# Point mutations in a minibinder against a TIGR04076 family protein

The target is a TIGR04076 family protein from Bacillota.

Target sequence: MKKVKISVIRKEFYPEFADEYLTDGAEVGPCLLLNVGDEFIYDGGAEMPLNFCPWAWIDIYRGVNALSAGASYVPWNKKDDLQILCCTDGIRPVIFKVESLDD

Starting binder sequence: SGENIKQLRYVIKEARIFFDAYPDDLQFQKHVGNMLNSLSQEIIEKLKADPDVSKEAGDAYQAYADQLKEAYQAEDFEEMKRIGEDLYEFAKQQ

Predicted starting complex, target first:
């Protein structure tokens, strides 16, 4: 089983959806729990990395586990050891780059 | 500083939303408890080191951190929610 690196590469925010559907509107802003450039290491055992987001963990765990087990999404992705995933917050999703690592 | 107080209140608010989203999913509850406990400990250490935070406030922050840790270790997530609400209101008044 390979270690997997999870990197926050982008935070999205759709203020028009926030204004339409959220009580507090667009002032909620993008996610404040994670920041672009944050990196986390999955080290097996289905254990969420320290300080990661529990919501996003549910959303991406199947992809993280598959990569740790050697899954490849080529030719859809350019590289064997890569996926791009996101959390399911439809107003302010966080975009992750998920990469299996050679130990 | 005010940035650390904002971050603490944000973590508590998000944790409450998460706890309430899947109340019967024990694994998710444990992950949320881990997040709330771990991040609160880190932020409270920064608040205690902040020269603008009085000793009295720092001691109060530490007491909340200890309560969260104890509740997390006991897997008492309803208690973590109650402690979080009290900490949120305390931090708001600071």
């Amino acid at each position: 089983m390979k270690k997997v690196k999870i990197s926050v590469i982008r935070k999205e925010f759709y203020p028009e959806f926030a204004d339409e559907y959220l009580t507090d509107g667009a002032e909620v802003g993008p996610c404040l729990l994670l920041n672009v450039g944050d990196e986390f290491i999955y080290d097996g055992g289905a254990e969420m990395p320290l300080n990661f987001c529990p919501w996003a963990w549910i959303d991406i765990y199947r992809g993280v586990n598959a990569l740790s087990a050697g899954a490849s999404y080529v030719p859809w992705n350019k590289k064997d050891d890569l996926q791009i995933l996101c959390c399911t917050d439809g107003i302010r999703p966080v975009i992750f780059k998920v990469e299996s690592l050679d130990d | 500083s005010g940035e650390n107080i904002k971050q603490l209140r944000y973590v508590i608010k998000e944790a409450r939303i998460f706890f309430d989203a899947y109340p019967d999913d024990l694994q998710f509850q444990k992950h949320v408890g881990n997040m709330l406990n771990s991040l609160s400990q880190e932020i409270i250490e920064k608040l205690k080191a902040d020269p603008d935070v009085s000793k009295e406030a720092g001691d109060a922050y530490q007491a909340y951190a200890d309560q969260l840790k104890e509740a997390y270790q006991a897997e008492d997530f309803e208690e973590m929610k109650r402690i979080g609400e009290d900490l949120y209101e305390f931090a708001k008044q600071q």

None of these binders has been made or assayed, so every structure and every effect on binding is a computed prediction.

## Trial 1: H31N

When H31N is introduced, the complex with the target is predicted to be tighter. In the starting design, which serves as the first template, His31 sits on the binder's second helix and rests against Met48, Pro54 and Trp57 of the target. Asparagine stays with Met48 and Pro54 but gives up Trp57. No new contact accounts for the gain, though a compact polar side chain may fit this spot more comfortably than a ring. The H31N variant becomes the template.

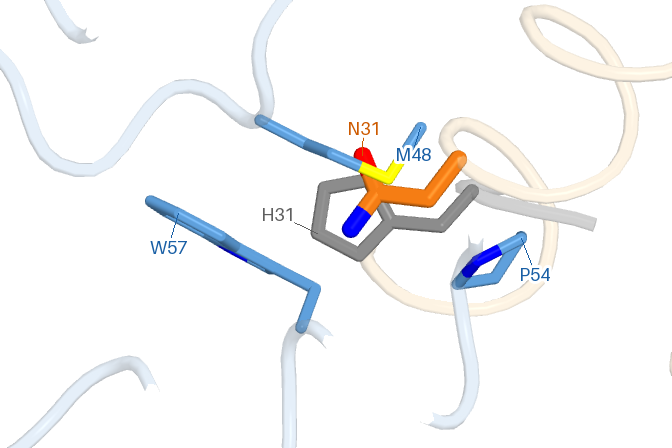
H31N, with the old side chain in gray, the new one in orange, and target residues Met48, Pro54 and Trp57 in blue. These views use one predicted model apiece and draw its polar contacts as dashes; only those that persist from model to model count as bonds in the text.

## Trial 2: F18M

Modelling F18M against the target places it level with the template. Phe18, on the binder's first helix, spreads its ring across the target's Leu33, Cys53, Pro54 and Trp55. Methionine reaches only Pro54 and Trp55, and the binder's Ala21 also comes away from Trp55. A flexible hydrophobic chain over the proline and tryptophan appears to be sufficient, but it brings no advantage, and Phe18 stays.

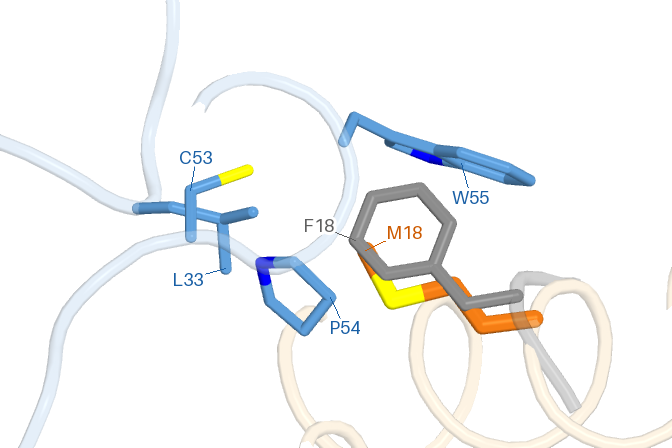
F18M beside target residues Leu33, Cys53, Pro54 and Trp55.

## Trial 3: Y10I

If Y10I is made, binding to the target is expected to be poorer. Tyr10, on the binder's first helix, lies along the target's loop residues Leu32 and Leu33 and hydrogen bonds to its Arg92. Isoleucine is shorter, has no hydroxyl and retains only Leu32. Binder Phe18 also loses target Cys53. The binder's Asn34 picks up contact with target Leu50 and a hydrogen bond to the backbone of target Asn51, apparently too little to compensate. The template keeps Tyr10.

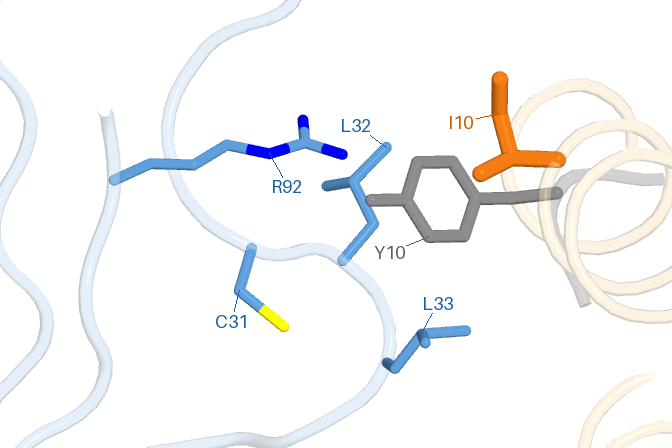
Y10I with target residues Cys31, Leu32, Leu33 and Arg92.

## Trial 4: Q7R

The binder with Q7R is a stronger predicted hit than the template. Gln7, near the start of the first helix, hydrogen bonds to the backbone of the target's Leu32. Arginine, with its longer reach and several donor groups, bonds to the backbone of both Leu32 and Leu33, while the binder's Glu42 loses its hydrogen bond to target Asn51. The benefit could come from the added bond, or from the length and positive charge of the side chain. Q7R joins H31N in the template.

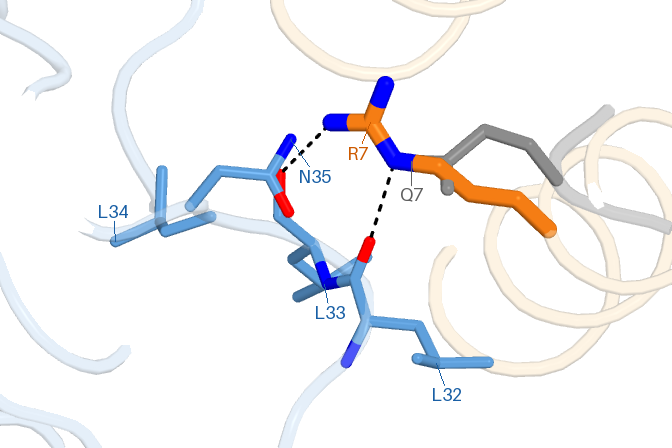
Q7R next to target residues Leu32, Leu33, Leu34 and Asn35.

## Trial 5: N31Q

Predicted binding worsens with N31Q. Glutamine offers the same amide as the binder's Asn31 on a chain one carbon longer, and it meets the same target residues, Met48 and Pro54. The contacts therefore do not explain the drop. Since histidine also does less well than asparagine, a reasonable inference is that this site prefers a shorter side chain. Asn31 is retained.

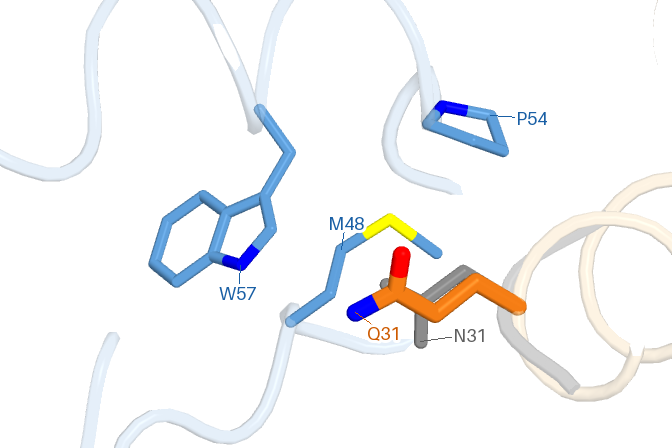
N31Q with target residues Met48, Pro54 and Trp57.

## Trial 6: Y10L

When Y10L is introduced, the modelled complex is far weaker. In the template, Tyr10 lies against the target's Leu32, Leu33 and Arg92 and hydrogen bonds to the arginine, whereas leucine touches Leu32 alone. The loss spreads along the binder's first helix: Lys6 leaves target Leu32, and Arg7 loses its bonds to the target backbone. Together with Y10I, this suggests that a smaller aliphatic group cannot replace the tyrosine, though neither trial separates the role of the ring from that of the hydroxyl. Tyr10 stays.

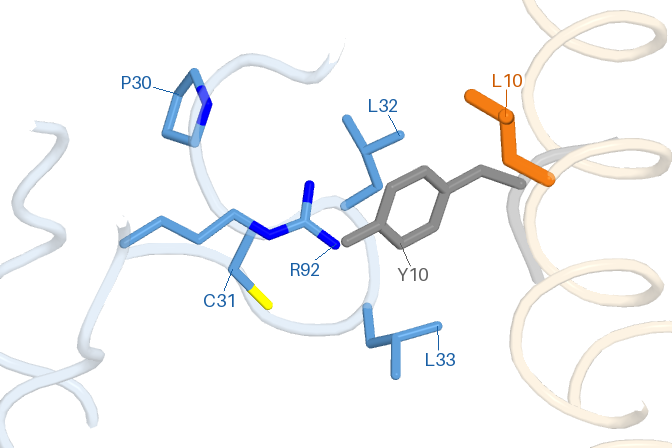
Y10L among target residues Pro30, Cys31, Leu32, Leu33 and Arg92.

## Trial 7: L39Y

The prediction for L39Y puts it on a par with the template. Leu39, on the binder's second helix, leans on the target's loop residue Asn51. Tyrosine keeps that contact, adds a hydrogen bond to the Asn51 backbone and reaches target Leu33, while binder Tyr22 gains target Ile58. However, the binder's Val11, Glu14 and Phe18 all lose touch with Leu33. The larger ring seems to trade one set of contacts for another, and the template keeps Leu39.

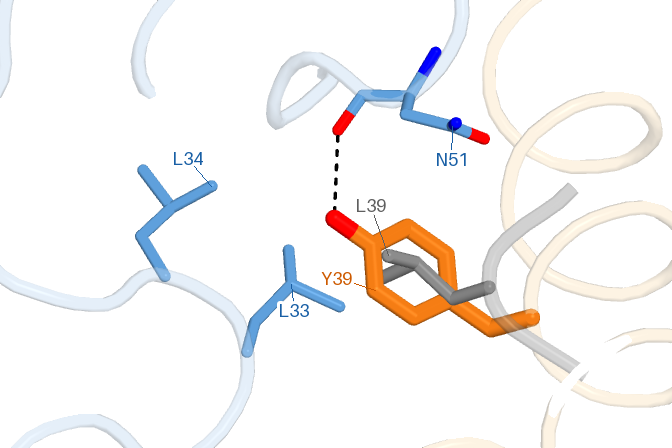
L39Y beside target residues Leu33, Leu34 and Asn51.

## Trial 8: R7K

If R7K is made, binding is expected to be comparable. Lysine lacks the hydrogen bonds that Arg7 makes to the backbone of the target's Leu32 and Leu33, and only grazes target Leu32 and Asn35. Meanwhile, binder Tyr10 gains a hydrogen bond to the Leu32 backbone, and binder Glu42 regains its bond to target Asn51. These may offset the loss, or a long, positively charged side chain may matter more here than any particular bond. Arg7 remains in the template.

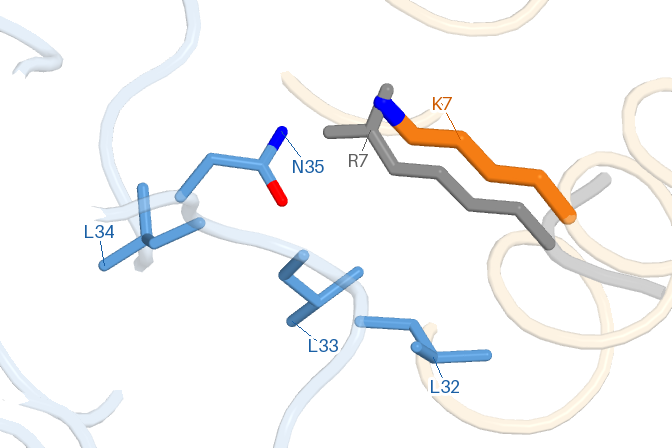
R7K next to target residues Leu32, Leu33, Leu34 and Asn35.

## Trial 9: N31V

Computed binding worsens sharply with N31V. The binder's Asn31 nestles against the target's Met48 and Pro54, but the valine variant cannot be placed on the target with any certainty, so there are no new contacts to compare. Valine removes the polar amide and branches right beside the backbone, which helices tend to disfavor. Either change could contribute, and the mutation is dropped.

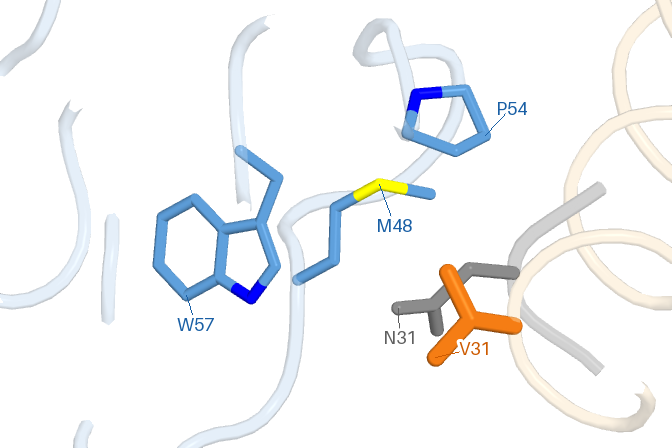
N31V with target residues Met48, Pro54 and Trp57.

## Trial 10: N31L

With N31L, the predicted hit is much weaker than the template. Again no reliable bound arrangement emerges to compare with that of Asn31 against the target's Met48 and Pro54. Leucine resembles asparagine in shape and is well suited to helices, so the poor helix preference of valine cannot explain both results. The shared loss of the amide is the likelier cause, even though the neighboring target residues are hydrophobic and no hydrogen bond from Asn31 to the target is seen. Asn31 stays.

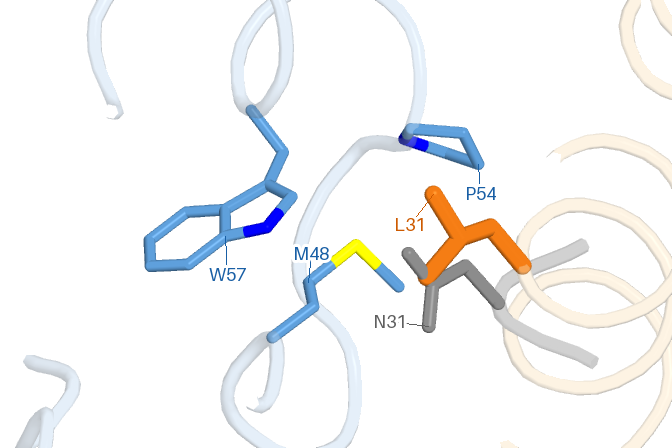
N31L with target residues Met48, Pro54 and Trp57.

## Trial 11: Y22F

When Y22F is introduced, the predicted strength of the complex is essentially unchanged. Tyr22 lies in the loop between the binder's first and second helices and rests on the target's Trp55. Phenylalanine does the same, which suggests that the ring supplies the contact and the hydroxyl adds little. The template keeps Tyr22.

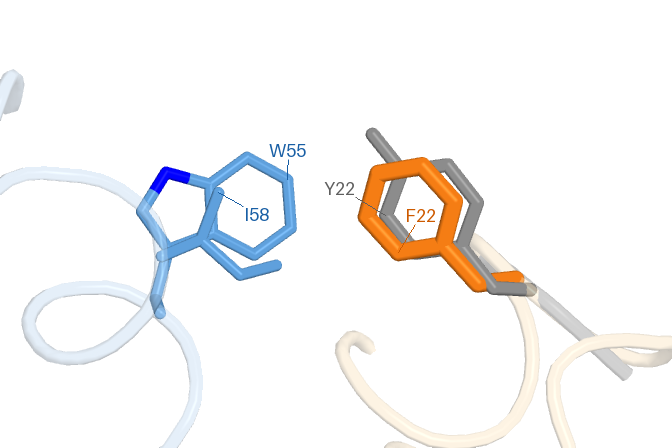
Y22F near target residues Trp55 and Ile58.

## Trial 12: V11Y

Modelling V11Y against the target places it far below the template. Val11, on the binder's first helix, touches the target's Leu33, and so does the tyrosine. The difference appears a turn away, where binder Lys6 loses target Leu32 and binder Arg7 loses its hydrogen bonds to the Leu32 and Leu33 backbone. The bulky ring probably keeps this end of the helix from settling against the target loop. Val11 is retained.

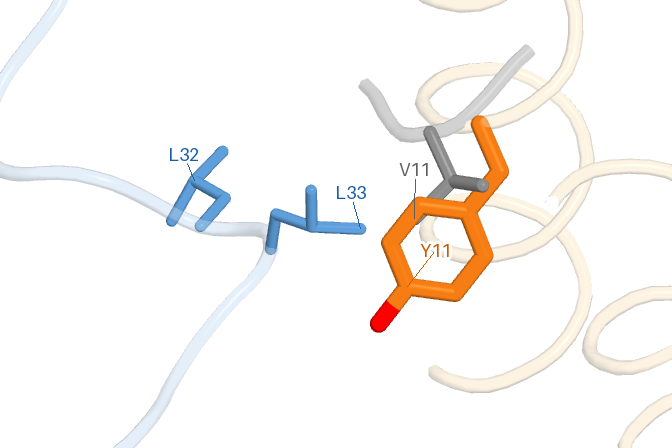
V11Y beside target residues Leu32 and Leu33.

## Trial 13: S38G

If S38G is made, binding to the target is expected to be better. Ser38, on the binder's second helix, contacts the target's Leu50 and hydrogen bonds to its Asn51. Glycine has no side chain and only brushes Asn51, and binder Phe28 also loses target Trp55. These losses do not explain the improvement. One possibility is that removing the side chain lets the helix sit more easily against the target loop. S38G is carried into the template alongside Q7R and H31N.

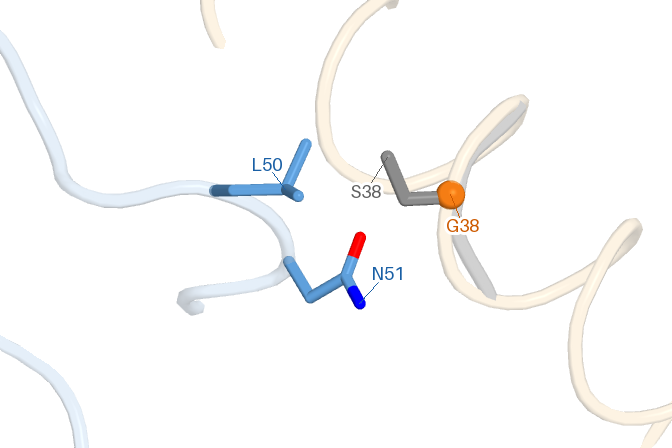
S38G next to target residues Leu50 and Asn51.

## Trial 14: V32L

The binder with V32L is a far weaker predicted hit than the template. Its Val32, on the second helix, presses on the target's Pro54, and leucine keeps that contact. A salt bridge forms between binder Lys30 and target Glu47, but on the first helix Lys6 loses target Leu32, and Glu14 and Phe18 lose target Leu33. The extra bulk over the rigid proline may tilt the binder away from those leucines. The template keeps Val32.

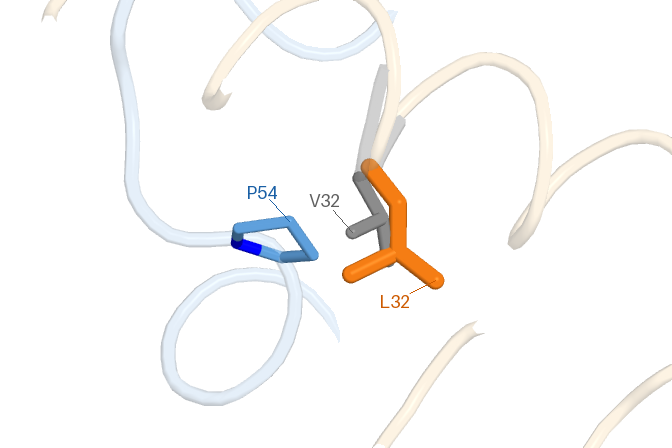
V32L beside target residue Pro54.

## Trial 15: L39I

Predicted binding holds with L39I. Isoleucine lies against the target's Asn51 just as the binder's Leu39 does, and nothing changes elsewhere in the interface. With tyrosine also tolerated, this position appears fairly insensitive to the shape of a sizeable, mostly hydrophobic side chain. Leu39 stays.

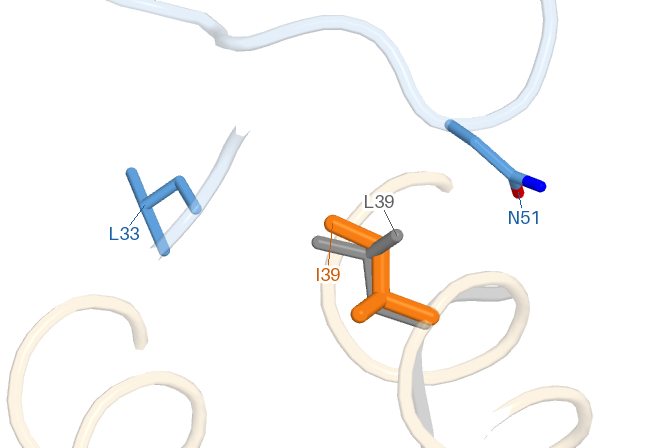
L39I with target residues Leu33 and Asn51.

## Trial 16: V11M

When V11M is introduced, the modelled complex is weaker. Methionine maintains the contact that the binder's Val11 makes with the target's Leu33, but binder Glu14 and Phe18 both lose theirs with that leucine. As with tyrosine, a larger side chain seems to occupy Leu33 at its neighbors' expense. The penalty is smaller here, perhaps because methionine is slimmer and can bend. Val11 remains in the template.

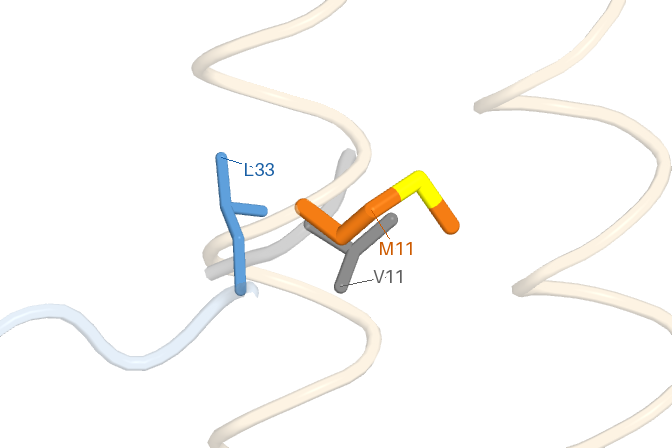
V11M beside target residue Leu33.

## Trial 17: L36Y

The prediction for L36Y places it level with the template. Leu36 is on the binder's second helix, and neither it nor the tyrosine makes a consistent contact with the target. The result fits a position outside the binding surface, and the template is unchanged.

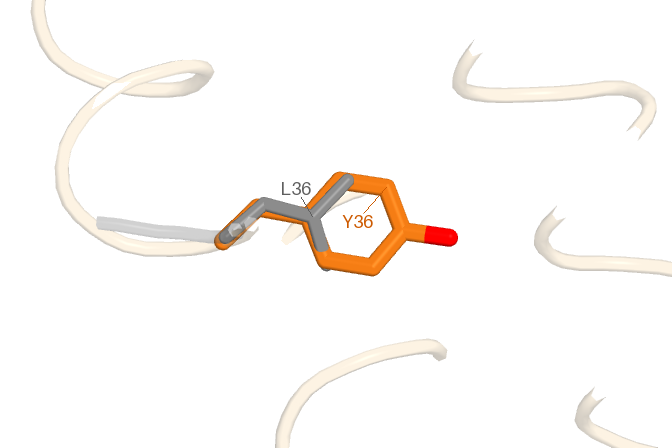
L36Y, with no target residue near enough to be drawn.

## Trial 18: E14D

If E14D is made, binding is expected to be about the same. Glu14, on the binder's first helix, lies against the target's Leu33. Aspartate keeps both the negative charge and that contact with a chain one carbon shorter, so the extra length appears unimportant. Glu14 stays.

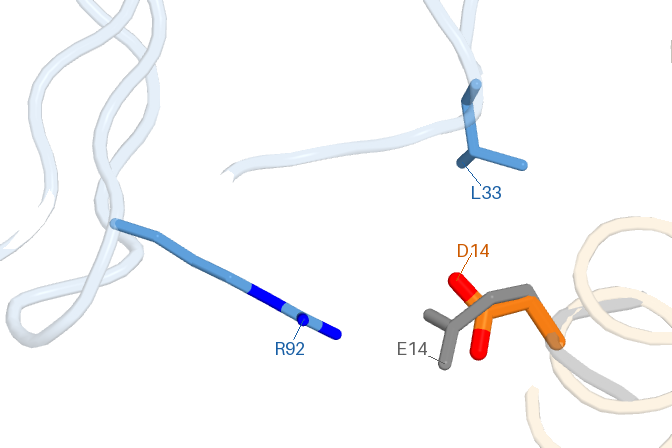
E14D near target residues Leu33 and Arg92.

## The final design

The best design overall is the template from trial 13, which carries Q7R, H31N and S38G. It is predicted to bind far better than the starting design, and its interface is modelled with confidence.

Final sequence: SGENIKRLRYVIKEARIFFDAYPDDLQFQKNVGNMLNGLSQEIIEKLKADPDVSKEAGDAYQAYADQLKEAYQAEDFEEMKRIGEDLYEFAKQQ

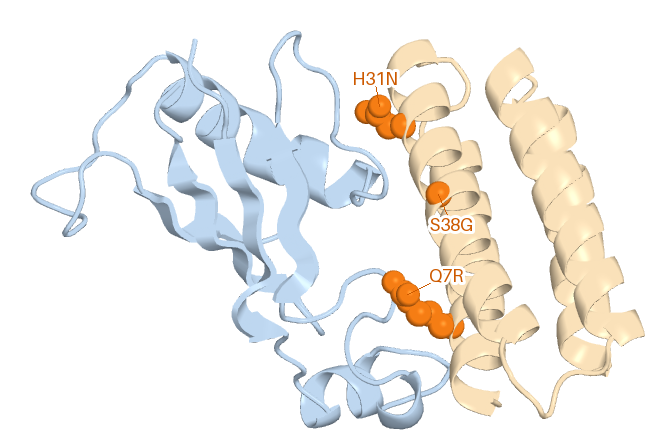
The whole final complex, with the target in pale blue, the binder in pale orange and the positions of Q7R, H31N and S38G as orange spheres.

## What this target wants from a binder

The predictions favor a first helix seated closely against the target's Leu32 and Leu33. Binder position 10 does best with tyrosine, which covers both leucines and hydrogen bonds to target Arg92. Position 7 favors a long, positively charged residue, either arginine or lysine, and position 11 the compact valine. Position 14 accepts either acidic residue.

Around the target's helical Pro54, Trp55 and Ile58, the modelled interface rests on the binder's Phe18, Tyr22, Phe28, Val32 and Met35, although Phe28 and Met35 are not varied here. Methionine serves about as well at 18, as does phenylalanine at 22. Within this hydrophobic patch, position 31 favors the short, polar asparagine. Facing the target's Leu50 and Asn51, glycine is preferred to serine at binder position 38, while position 39 accepts leucine, isoleucine or tyrosine.

The predictions argue against leucine or isoleucine at 10, added bulk at 11 or 32, and longer or purely hydrophobic side chains at 31. They also favor judging a mutation across the whole interface, since a larger residue can keep its own contact while others are lost along the target's Leu32 and Leu33.